The target was an N-acetyltransferase domain-containing protein from Thermoprotei.

Target sequence: MESLEEDSSSLLKVRVRIATPTDKLAVVRILRKSFTGSYRYWSIRDMDETLVLVAELGNRVVGVAEVYTSFVEGYGKVGVVYFLAVDREYRGMGIGRTLVLEAEKLFKRERCLYSAASTVASNTASQRLFRSLGYSLFTRENRVYWDLVDALSAYEDDVVMAKKL

Starting minibinder sequence: EVYDQLEALKRLWERAEEKGDKNLAEDFRDLYETRRDMVLNAENPDGYDEFLLMREFAQEVIDLYGKNQ

Computed backbone of the complex, before any changes:
Amino acid sequence: MESLEEDSSSLLKVRVRIATPTDKLAVVRILRKSFTGSYRYWSIRDMDETLVLVAELGNRVVGVAEVYTSFVEGYGKVGVVYFLAVDREYRGMGIGRTLVLEAEKLFKRERCLYSAASTVASNTASQRLFRSLGYSLFTRENRVYWDLVDALSAYEDDVVMAKKL
Amino acid sequence: EVYDQLEALKRLWERAEEKGDKNLAEDFRDLYETRRDMVLNAENPDGYDEFLLMREFAQEVIDLYGKNQ
Repeated sequence: MESLEEDSSSLLKVRVRIATPTDKLAVVRILRKSFTGSYRYWSIRDMDETLVLVAELGNRVVGVAEVYTSFVEGYGKVGVVYFLAVDREYRGMGIGRTLVLEAEKLFKRERCLYSAASTVASNTASQRLFRSLGYSLFTRENRVYWDLVDALSAYEDDVVMAKKL
Repeated sequence: EVYDQLEALKRLWERAEEKGDKNLAEDFRDLYETRRDMVLNAENPDGYDEFLLMREFAQEVIDLYGKNQ
């Protein structure tokens, strides 16, 4: 089952799909408002180097996930949720959760054994989201952080979040 | 040029408003204001990298949507 749905009479549903070129305008708006500093720069620059998923509500793009896969010795193929952002006017509606669940479906179809992401220690919302989806959290004193940090491009981040699929 | 880019973004914003496409108009306005503010407040190193990135992106938007005029 893909995204969360209201009752059968719902007027609007969150849908997740692969981005097209015309989505870039909305995607960049969301990324710029969600990130600062190097995260903002790389999230925009690497849109063309990753697979971009968008969440739509009606005909409005309200969320973004940039994903890729990487092979990691000892872990096999790992699906990476590289950046995740939800339009702040649409937070609290489960959009971030829906994007991660759809990314996991894609990772399973791609034969990934793990799904992983990373964030900073102060981003407690991201940590709570991923923990609620069954991810385990690892900091730099844990070997799993170091096993995955390079594949996740996560050296600036304090927390690696990983889940066996 | 930067000013030509700003004028083109403003025209795209205005056309989206005239067509009643509120979502697109909001997106063009946001990009216009972002580029305008970057030009007014341009700073050295970190701001410079993002300045160039957003200049290239804004041109991509202008090229993409200019065909629909």

All structures here were predicted, and every statement about binding rests on a computed assessment of those structures rather than on measurement.

The first step made the changes D27E and L53M. In the binder's second helix, D27 lay against the target's L25 and A26 and formed a salt bridge with its R29. In the third helix, L53 rested on the target's Y41, I44 and R45. With both changes, engagement was predicted to stay about the same, so the starting design remained the parent sequence, the best so far on which each step built. E27 kept the salt bridge and M53 kept leucine's partners, probably because each preserved the original chemistry. A hydrogen bond from the binder's Y65 to the backbone of the target's T22 disappeared at no apparent cost.

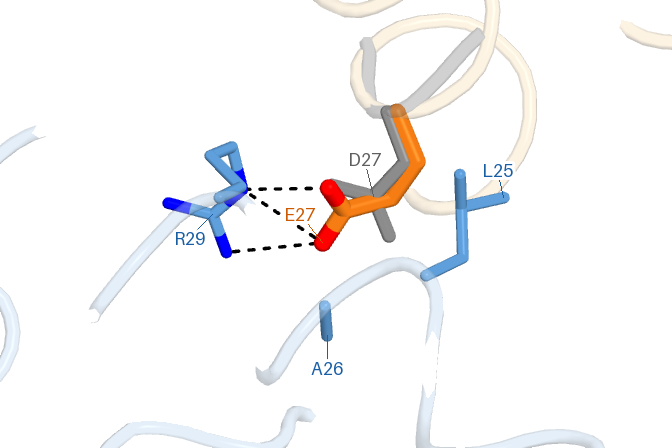
D27E beside the target's L25, A26 and R29, with the old side chain in gray, the new one in orange and target residues in blue. These views use one predicted model apiece and draw its polar contacts as dashes; the text goes by what most predictions agree on, which may be fewer bonds.

Step two combined E26A with Y65L, replacing the binder's salt bridge partner for the target's R60 and the tyrosine bonded to the target's T22. The computed verdict was a far weaker binder, and the parent sequence stayed. The variant could not be placed reliably on the target. Alanine cannot pair with arginine, and leucine has neither tyrosine's ring nor its hydroxyl, so either loss might have mattered.

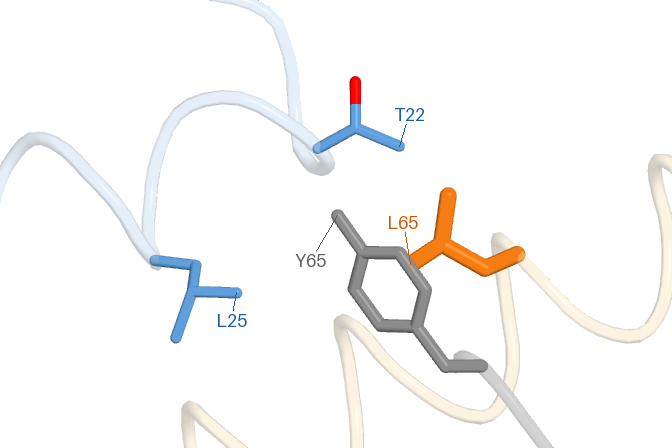
Y65L, overlaid on the parent's pose, near the target's T22 and L25.

Step three introduced L31V, L53A, F57L and E60R. The binder's L31 touched the target's L25, while L53 covered the target patch around I44. F57 met the target's K24, L25 and V28, and E60 formed a salt bridge with that same lysine. The set was predicted to reduce affinity sharply and was discarded. No dependable bound structure emerged. Shrinking several hydrophobic side chains while facing a lysine with an arginine plausibly undermined both fit and charge pairing.

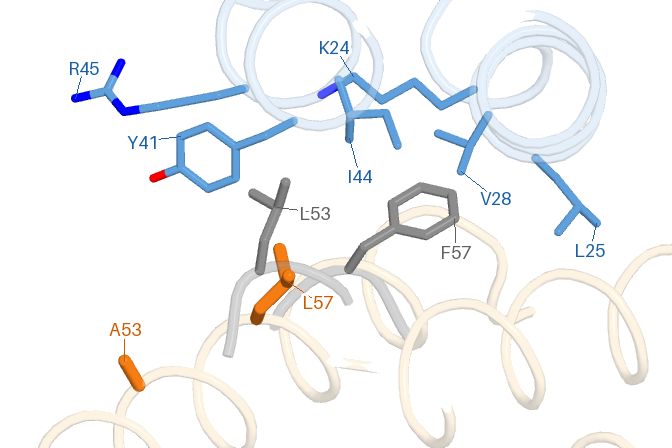
F57L and L53A, overlaid on the parent's pose, with the target's K24, L25, V28, Y41, I44 and R45.

Step four paired M38N with F57I. The binder's M38 only grazed the target's R32, whereas F57 sat against the target's K24, L25 and V28. Expected engagement was essentially preserved, and the parent sequence was kept. N38 made no lasting contact, I57 touched the target's I44 instead, and the binder's T34 gained a hydrogen bond to the target's R32. An aromatic ring at 57 therefore seemed dispensable.

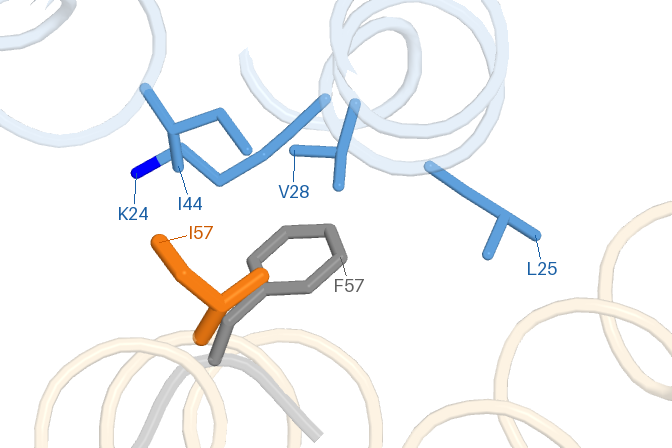
F57I among the target's K24, L25, V28 and I44.

In step five, L31Q and Y65R replaced a leucine lying on the target's L25 and the tyrosine bonded to the target's T22. The predicted verdict was a severely impaired binder, and neither change was kept. Its position on the target was uncertain. Glutamine is probably a poor partner for a leucine, and arginine would have brought positive charge toward a surface already rich in it.

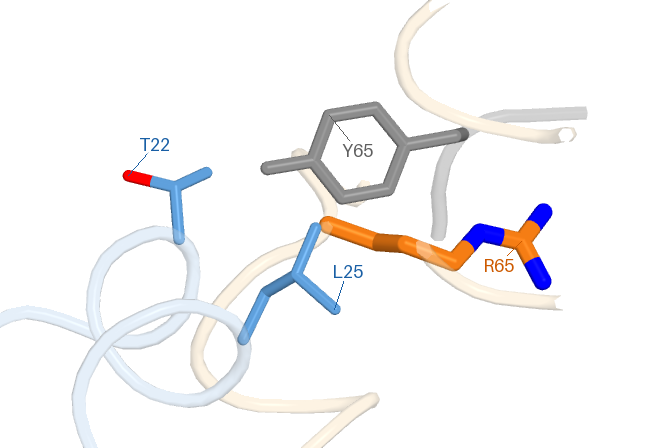
Y65R, overlaid on the parent's pose, beside the target's T22 and L25.

Step six tried N23Y and F57V. The binder's N23 made hydrogen bonds to the target's N59 and R60, and F57 still covered the target's K24, L25 and V28. The pair was predicted to enhance affinity, and this variant became the parent sequence. Y23 lay against the target's R60, V57 retained only the target's V28, and the binder's D30 drew away from the target's R29. An aromatic face suits arginine's flat charged group, and a compact valine may have let the helix settle better, but their contributions could not be separated.

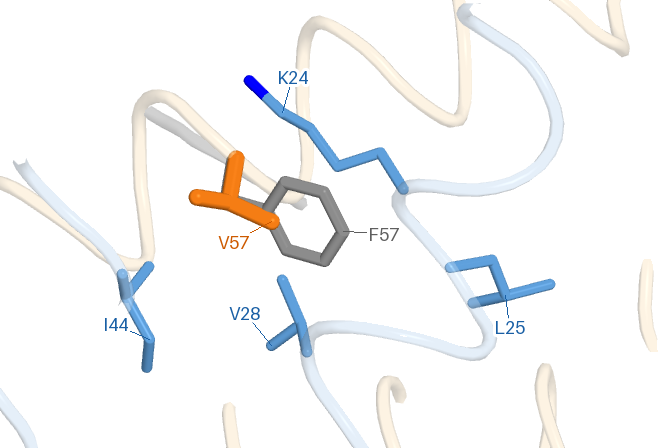
F57V with the target's K24, L25, V28 and I44.

Step seven made T34S and M54L. Both original binder residues touched the target's R32, and M54 also reached the target's V28. With these changes, engagement was expected to weaken, so they were dropped. S34 kept its contact with the arginine and added a hydrogen bond, but L54 lost the valine. The new polar bond may not have repaid the loss of threonine's methyl group and methionine's flexible reach.

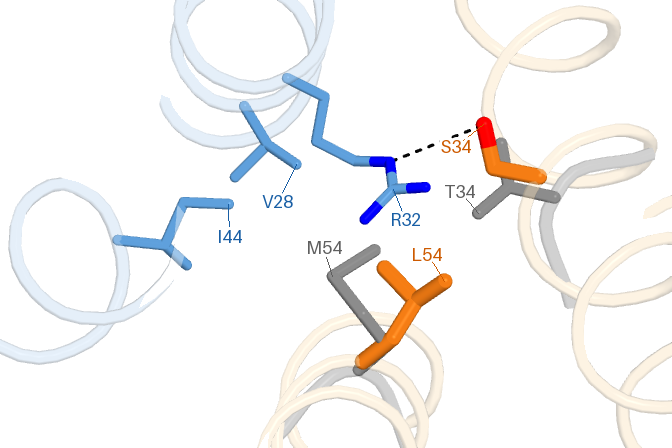
M54L and T34S near the target's V28, R32 and I44.

Step eight brought Y23M and L53F, replacing the binder's ring against the target's R60 and its leucine against the target's Y41, I44 and R45. The computed verdict was a much poorer binder, leaving the parent sequence in place. No trustworthy arrangement was found. Methionine gave up the aromatic face at 23, and a rigid phenylalanine may have been too bulky where leucine and methionine had fitted.

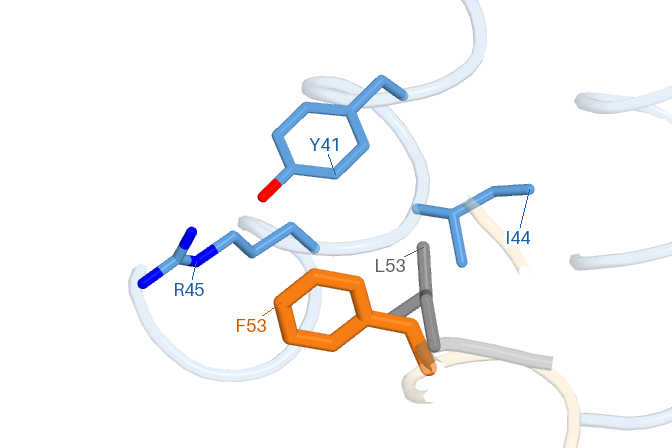
L53F beside the target's Y41, I44 and R45.

Step nine combined D49P, E56K, L64I and Y65F along the binder's third helix. In the parent sequence, D49 touched the target's Y41 and E56 had no stable partner. L64 touched the target's P21, and Y65 now only brushed the target's T22 and L25. The combination was predicted to raise affinity, and all four changes were carried forward.

P49 stayed on the target's Y41, and K56 formed a salt bridge with the target's D48. I64 met the target's P21 and T22, while F65 settled against its T22 and L25. The binder's V61 also reached the target's K24, and E50 lay less closely against the target's R40 while keeping the salt bridge. Better charge pairing and snugger nonpolar contact were both plausible causes.

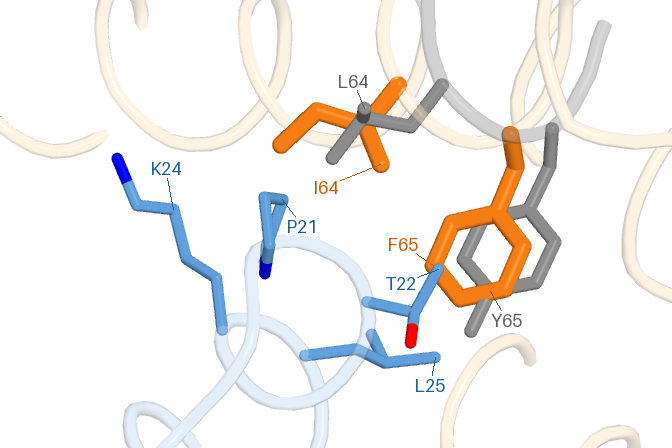
L64I and Y65F with the target's P21, T22, K24 and L25.

Step ten tested V61D and I64N. The binder's V61 lay on the target's K24 and L25, and I64 on the target's P21 and T22. Engagement was expected to suffer greatly, and the variant was set aside. It had no well-defined binding position. Although aspartate might seem a match for the lysine, covering this patch with polar groups probably cost too much, since they must shed water to do so.

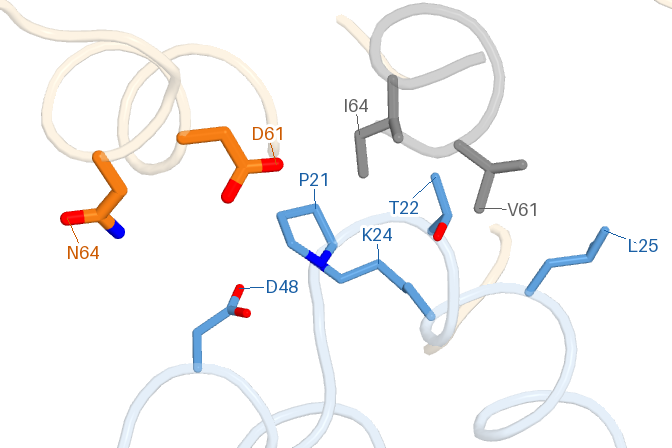
I64N and V61D, overlaid on the parent's pose, with the target's P21, T22, K24, L25 and D48.

Step eleven made D27K, L53D, V61M and I64L. The binder's D27 paired with the target's R29, L53 covered the target patch around I44, and V61 and I64 lay along the target stretch from P21 to L25. The predicted verdict was a greatly weakened binder, so the parent sequence stood. The complex could not be modelled with confidence. Lysine facing arginine and aspartate on a hydrophobic patch were the likeliest causes, especially as earlier designs had accommodated leucine at 64.

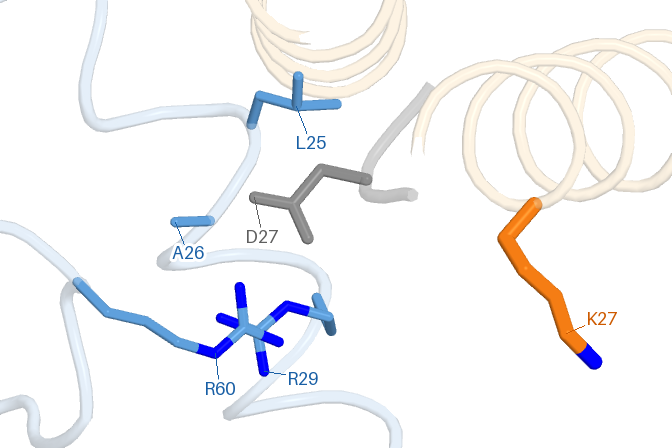
D27K, overlaid on the parent's pose, near the target's L25, A26, R29 and R60.

Step twelve introduced K22T and N68L. The binder's K22 had no consistent target contact, and N68 only skimmed the target's T22. The pair was predicted to leave affinity about the same and was not adopted. The replacements were just as detached, suggesting that these positions lay too far out to matter much.

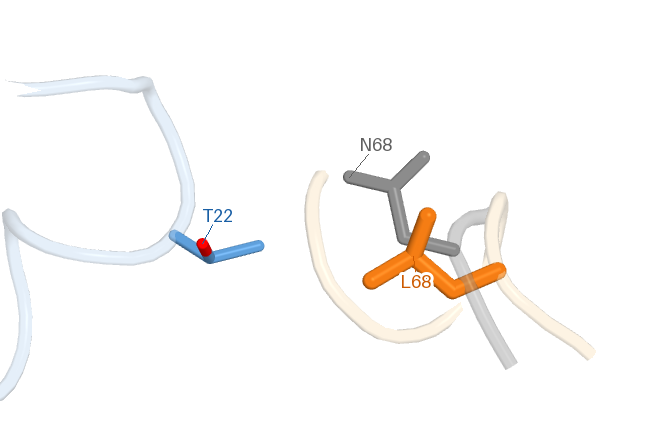
N68L near the target's T22.

Step thirteen joined D27Y to P49V. The binder's D27 touched the target's L25 and paired with its R29, while P49 rested on its Y41. With these changes, modelled engagement fell steeply, and the parent sequence was retained. The variant found no convincing place on the target. Tyrosine removed the negative charge that aspartate and glutamate had both supplied and added bulk, though the valine may have contributed too.

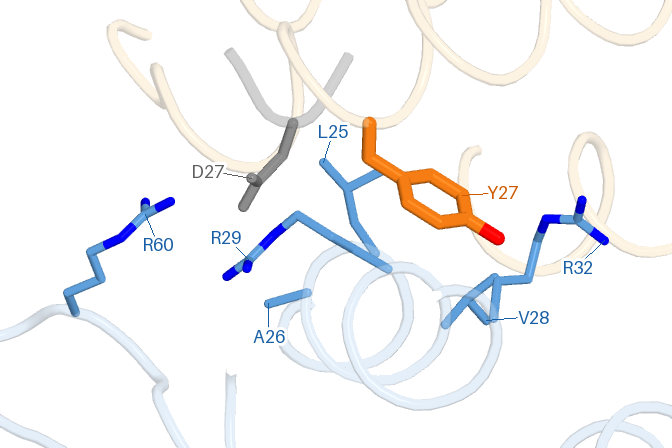
D27Y, overlaid on the parent's pose, with the target's L25, A26, V28, R29, R32 and R60.

Step fourteen made V57L and E60D. The binder's V57 touched the target's V28, and E60 paired with the target's K24 while sitting near the like-charged target residue D48. The computed verdict was a weaker binder, which was rejected. D60 kept both relationships, L57 traded the target's V28 for its I44, and the binder's V61 lost the target's K24. Leucine may have fitted less well than valine, although isoleucine had earlier touched the same target residue without evident harm.

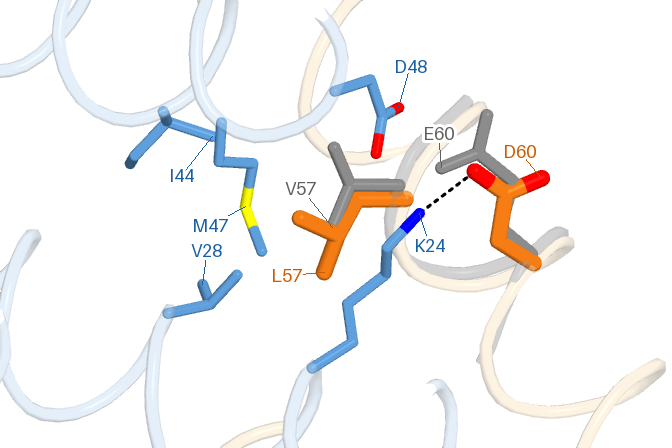
E60D and V57L with the target's K24, V28, I44, M47 and D48.

Step fifteen again shortened the binder's partner for the target's K24 with E60D, this time alongside L52V, at a position with no regular target contact. The pair was predicted to preserve affinity, and the parent sequence was unchanged. V52 stayed clear of the target and D60 kept the salt bridge. The binder's V61 again lost the target's K24, and its K56 came near that like charge. Aspartate thus seemed acceptable at 60, pointing to V57L as the likelier cost in the previous step.

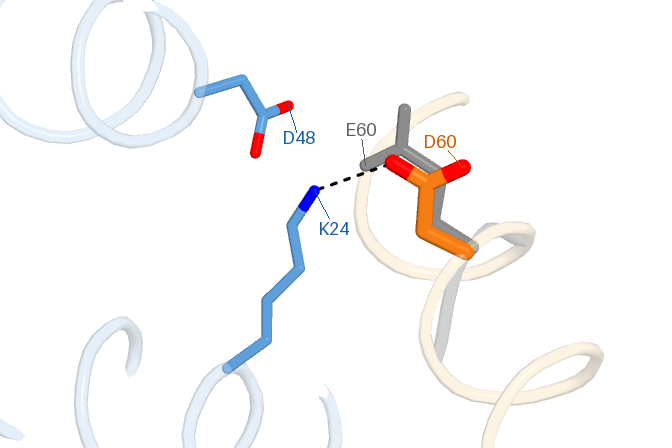
E60D beside the target's K24 and D48.

Step sixteen tried M54W and E60N. The binder's M54 lay against the target's V28 and R32, and E60 held the salt bridge to the target's K24. Engagement was expected to be impaired, and neither change was taken forward. W54 additionally reached the target's I44, and N60 made a neutral hydrogen bond to the lysine. The binder's D30 and T34 gained polar bonds to the target's R32, but E50 lost its salt bridge there, K56 lost the target's D48, and V61 lost the target's K24. A bulky ring, a missing charge or both seemed to have disturbed the surrounding pairings.

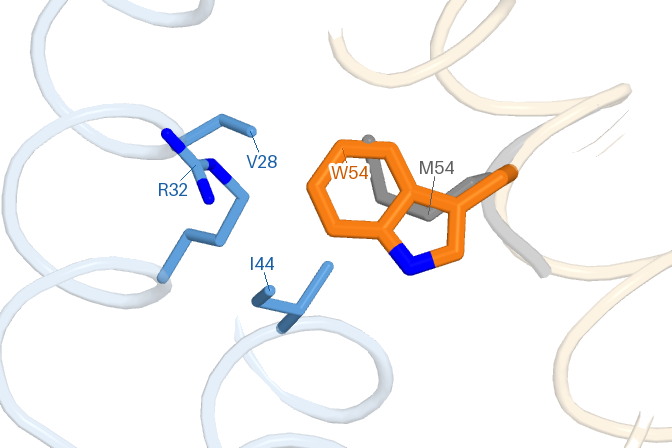
M54W with the target's V28, R32 and I44.

Step seventeen combined L31E and E50A. The binder's L31 covered the target's L25, and E50 formed salt bridges with the target's R32 and R40. The predicted verdict was a far poorer binder, so the parent sequence stayed. No reliable complex was obtained. Putting a charge against leucine and removing the acid between the arginines could each have been costly.

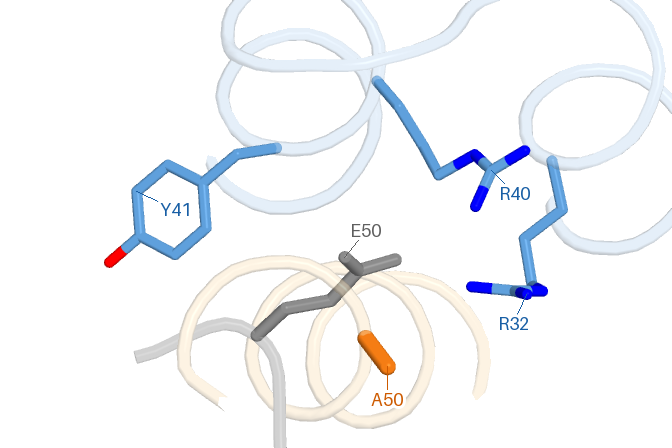
E50A, overlaid on the parent's pose, near the target's R32, R40 and Y41.

Step eighteen made T34V and G66E. The binder's T34 rested on the target's R32, while G66, in the third helix, had no persistent target contact. The pair was predicted to enhance affinity and gave the new parent sequence. V34 still touched the arginine and E66 remained unengaged, so their contacts did not explain the gain. Valine may have suited the arginine's hydrocarbon stem, or replacing glycine may have steadied the helix.

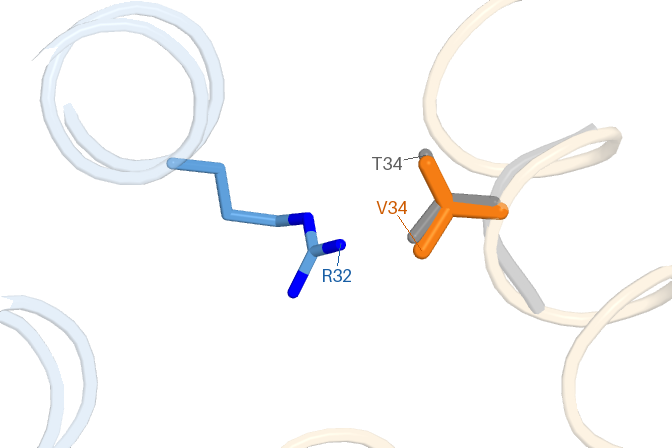
T34V beside the target's R32.

Step nineteen introduced Y23F, P49A, L53N and E60D. The binder's Y23 touched the target's R60, P49 its Y41, and L53 its Y41, I44 and R45, while E60 paired with its K24. With this set, engagement was expected to decline, and the parent sequence was kept. All these contacts survived, N53 added a hydrogen bond to the backbone of the target's Y41, and the binder's K56 approached the target's like-charged K24. Polar asparagine on a largely hydrophobic patch was a plausible cause, though it was not tested alone.

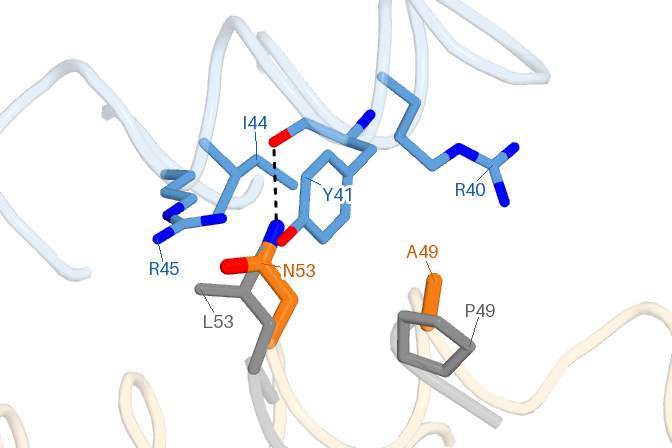
L53N and P49A with the target's R40, Y41, I44 and R45.

The best design overall came from step eighteen and carried N23Y, T34V, D49P, E56K, F57V, L64I, Y65F and G66E. It was predicted to bind far better than the starting design, with a confidently modelled interface.

Final sequence: EVYDQLEALKRLWERAEEKGDKYLAEDFRDLYEVRRDMVLNAENPDGYPEFLLMRKVAQEVIDIFEKNQ

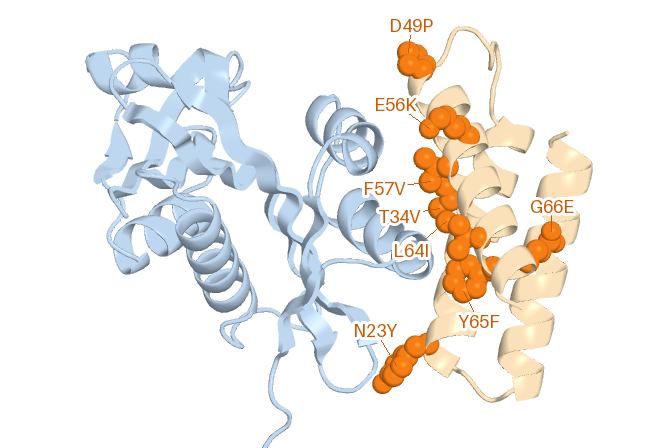
The whole final complex, with the target in pale blue, the binder in pale orange and side chains that differ from the start as orange spheres.

For this target, the predictions favored a hydrophobic center spread over the binder's second and third helices. Binder residues F28, L31, V61 and F65 surrounded the target's L25, with I64 covering its P21 and T22. The target's V28 was met by a flexible M54 and a compact V57, and its Y41 by P49 and a medium-sized nonpolar residue at 53, leucine or methionine. Binder residues Y23 and V34 lay against the target's R60 and R32.

Around that center, the predictions favored complementary charges. Acidic binder residues at 26, 27, 30 and 60 faced the target's R60, R29, K33 and K24, respectively. The binder's E50 spanned the target's R32 and R40, and its K56 answered the target's D48.

Because changes always came in groups, the lessons about single positions remain inferences. The predictions argued against removing or reversing the acids at 26, 27, 50 and 60, putting polar residues at 31, 53, 61 or 64, and crowding 53 or 54 with aromatic rings. An extra hydrogen bond did not reliably improve predicted binding, and the better designs combined well-fitting nonpolar side chains with matched charges.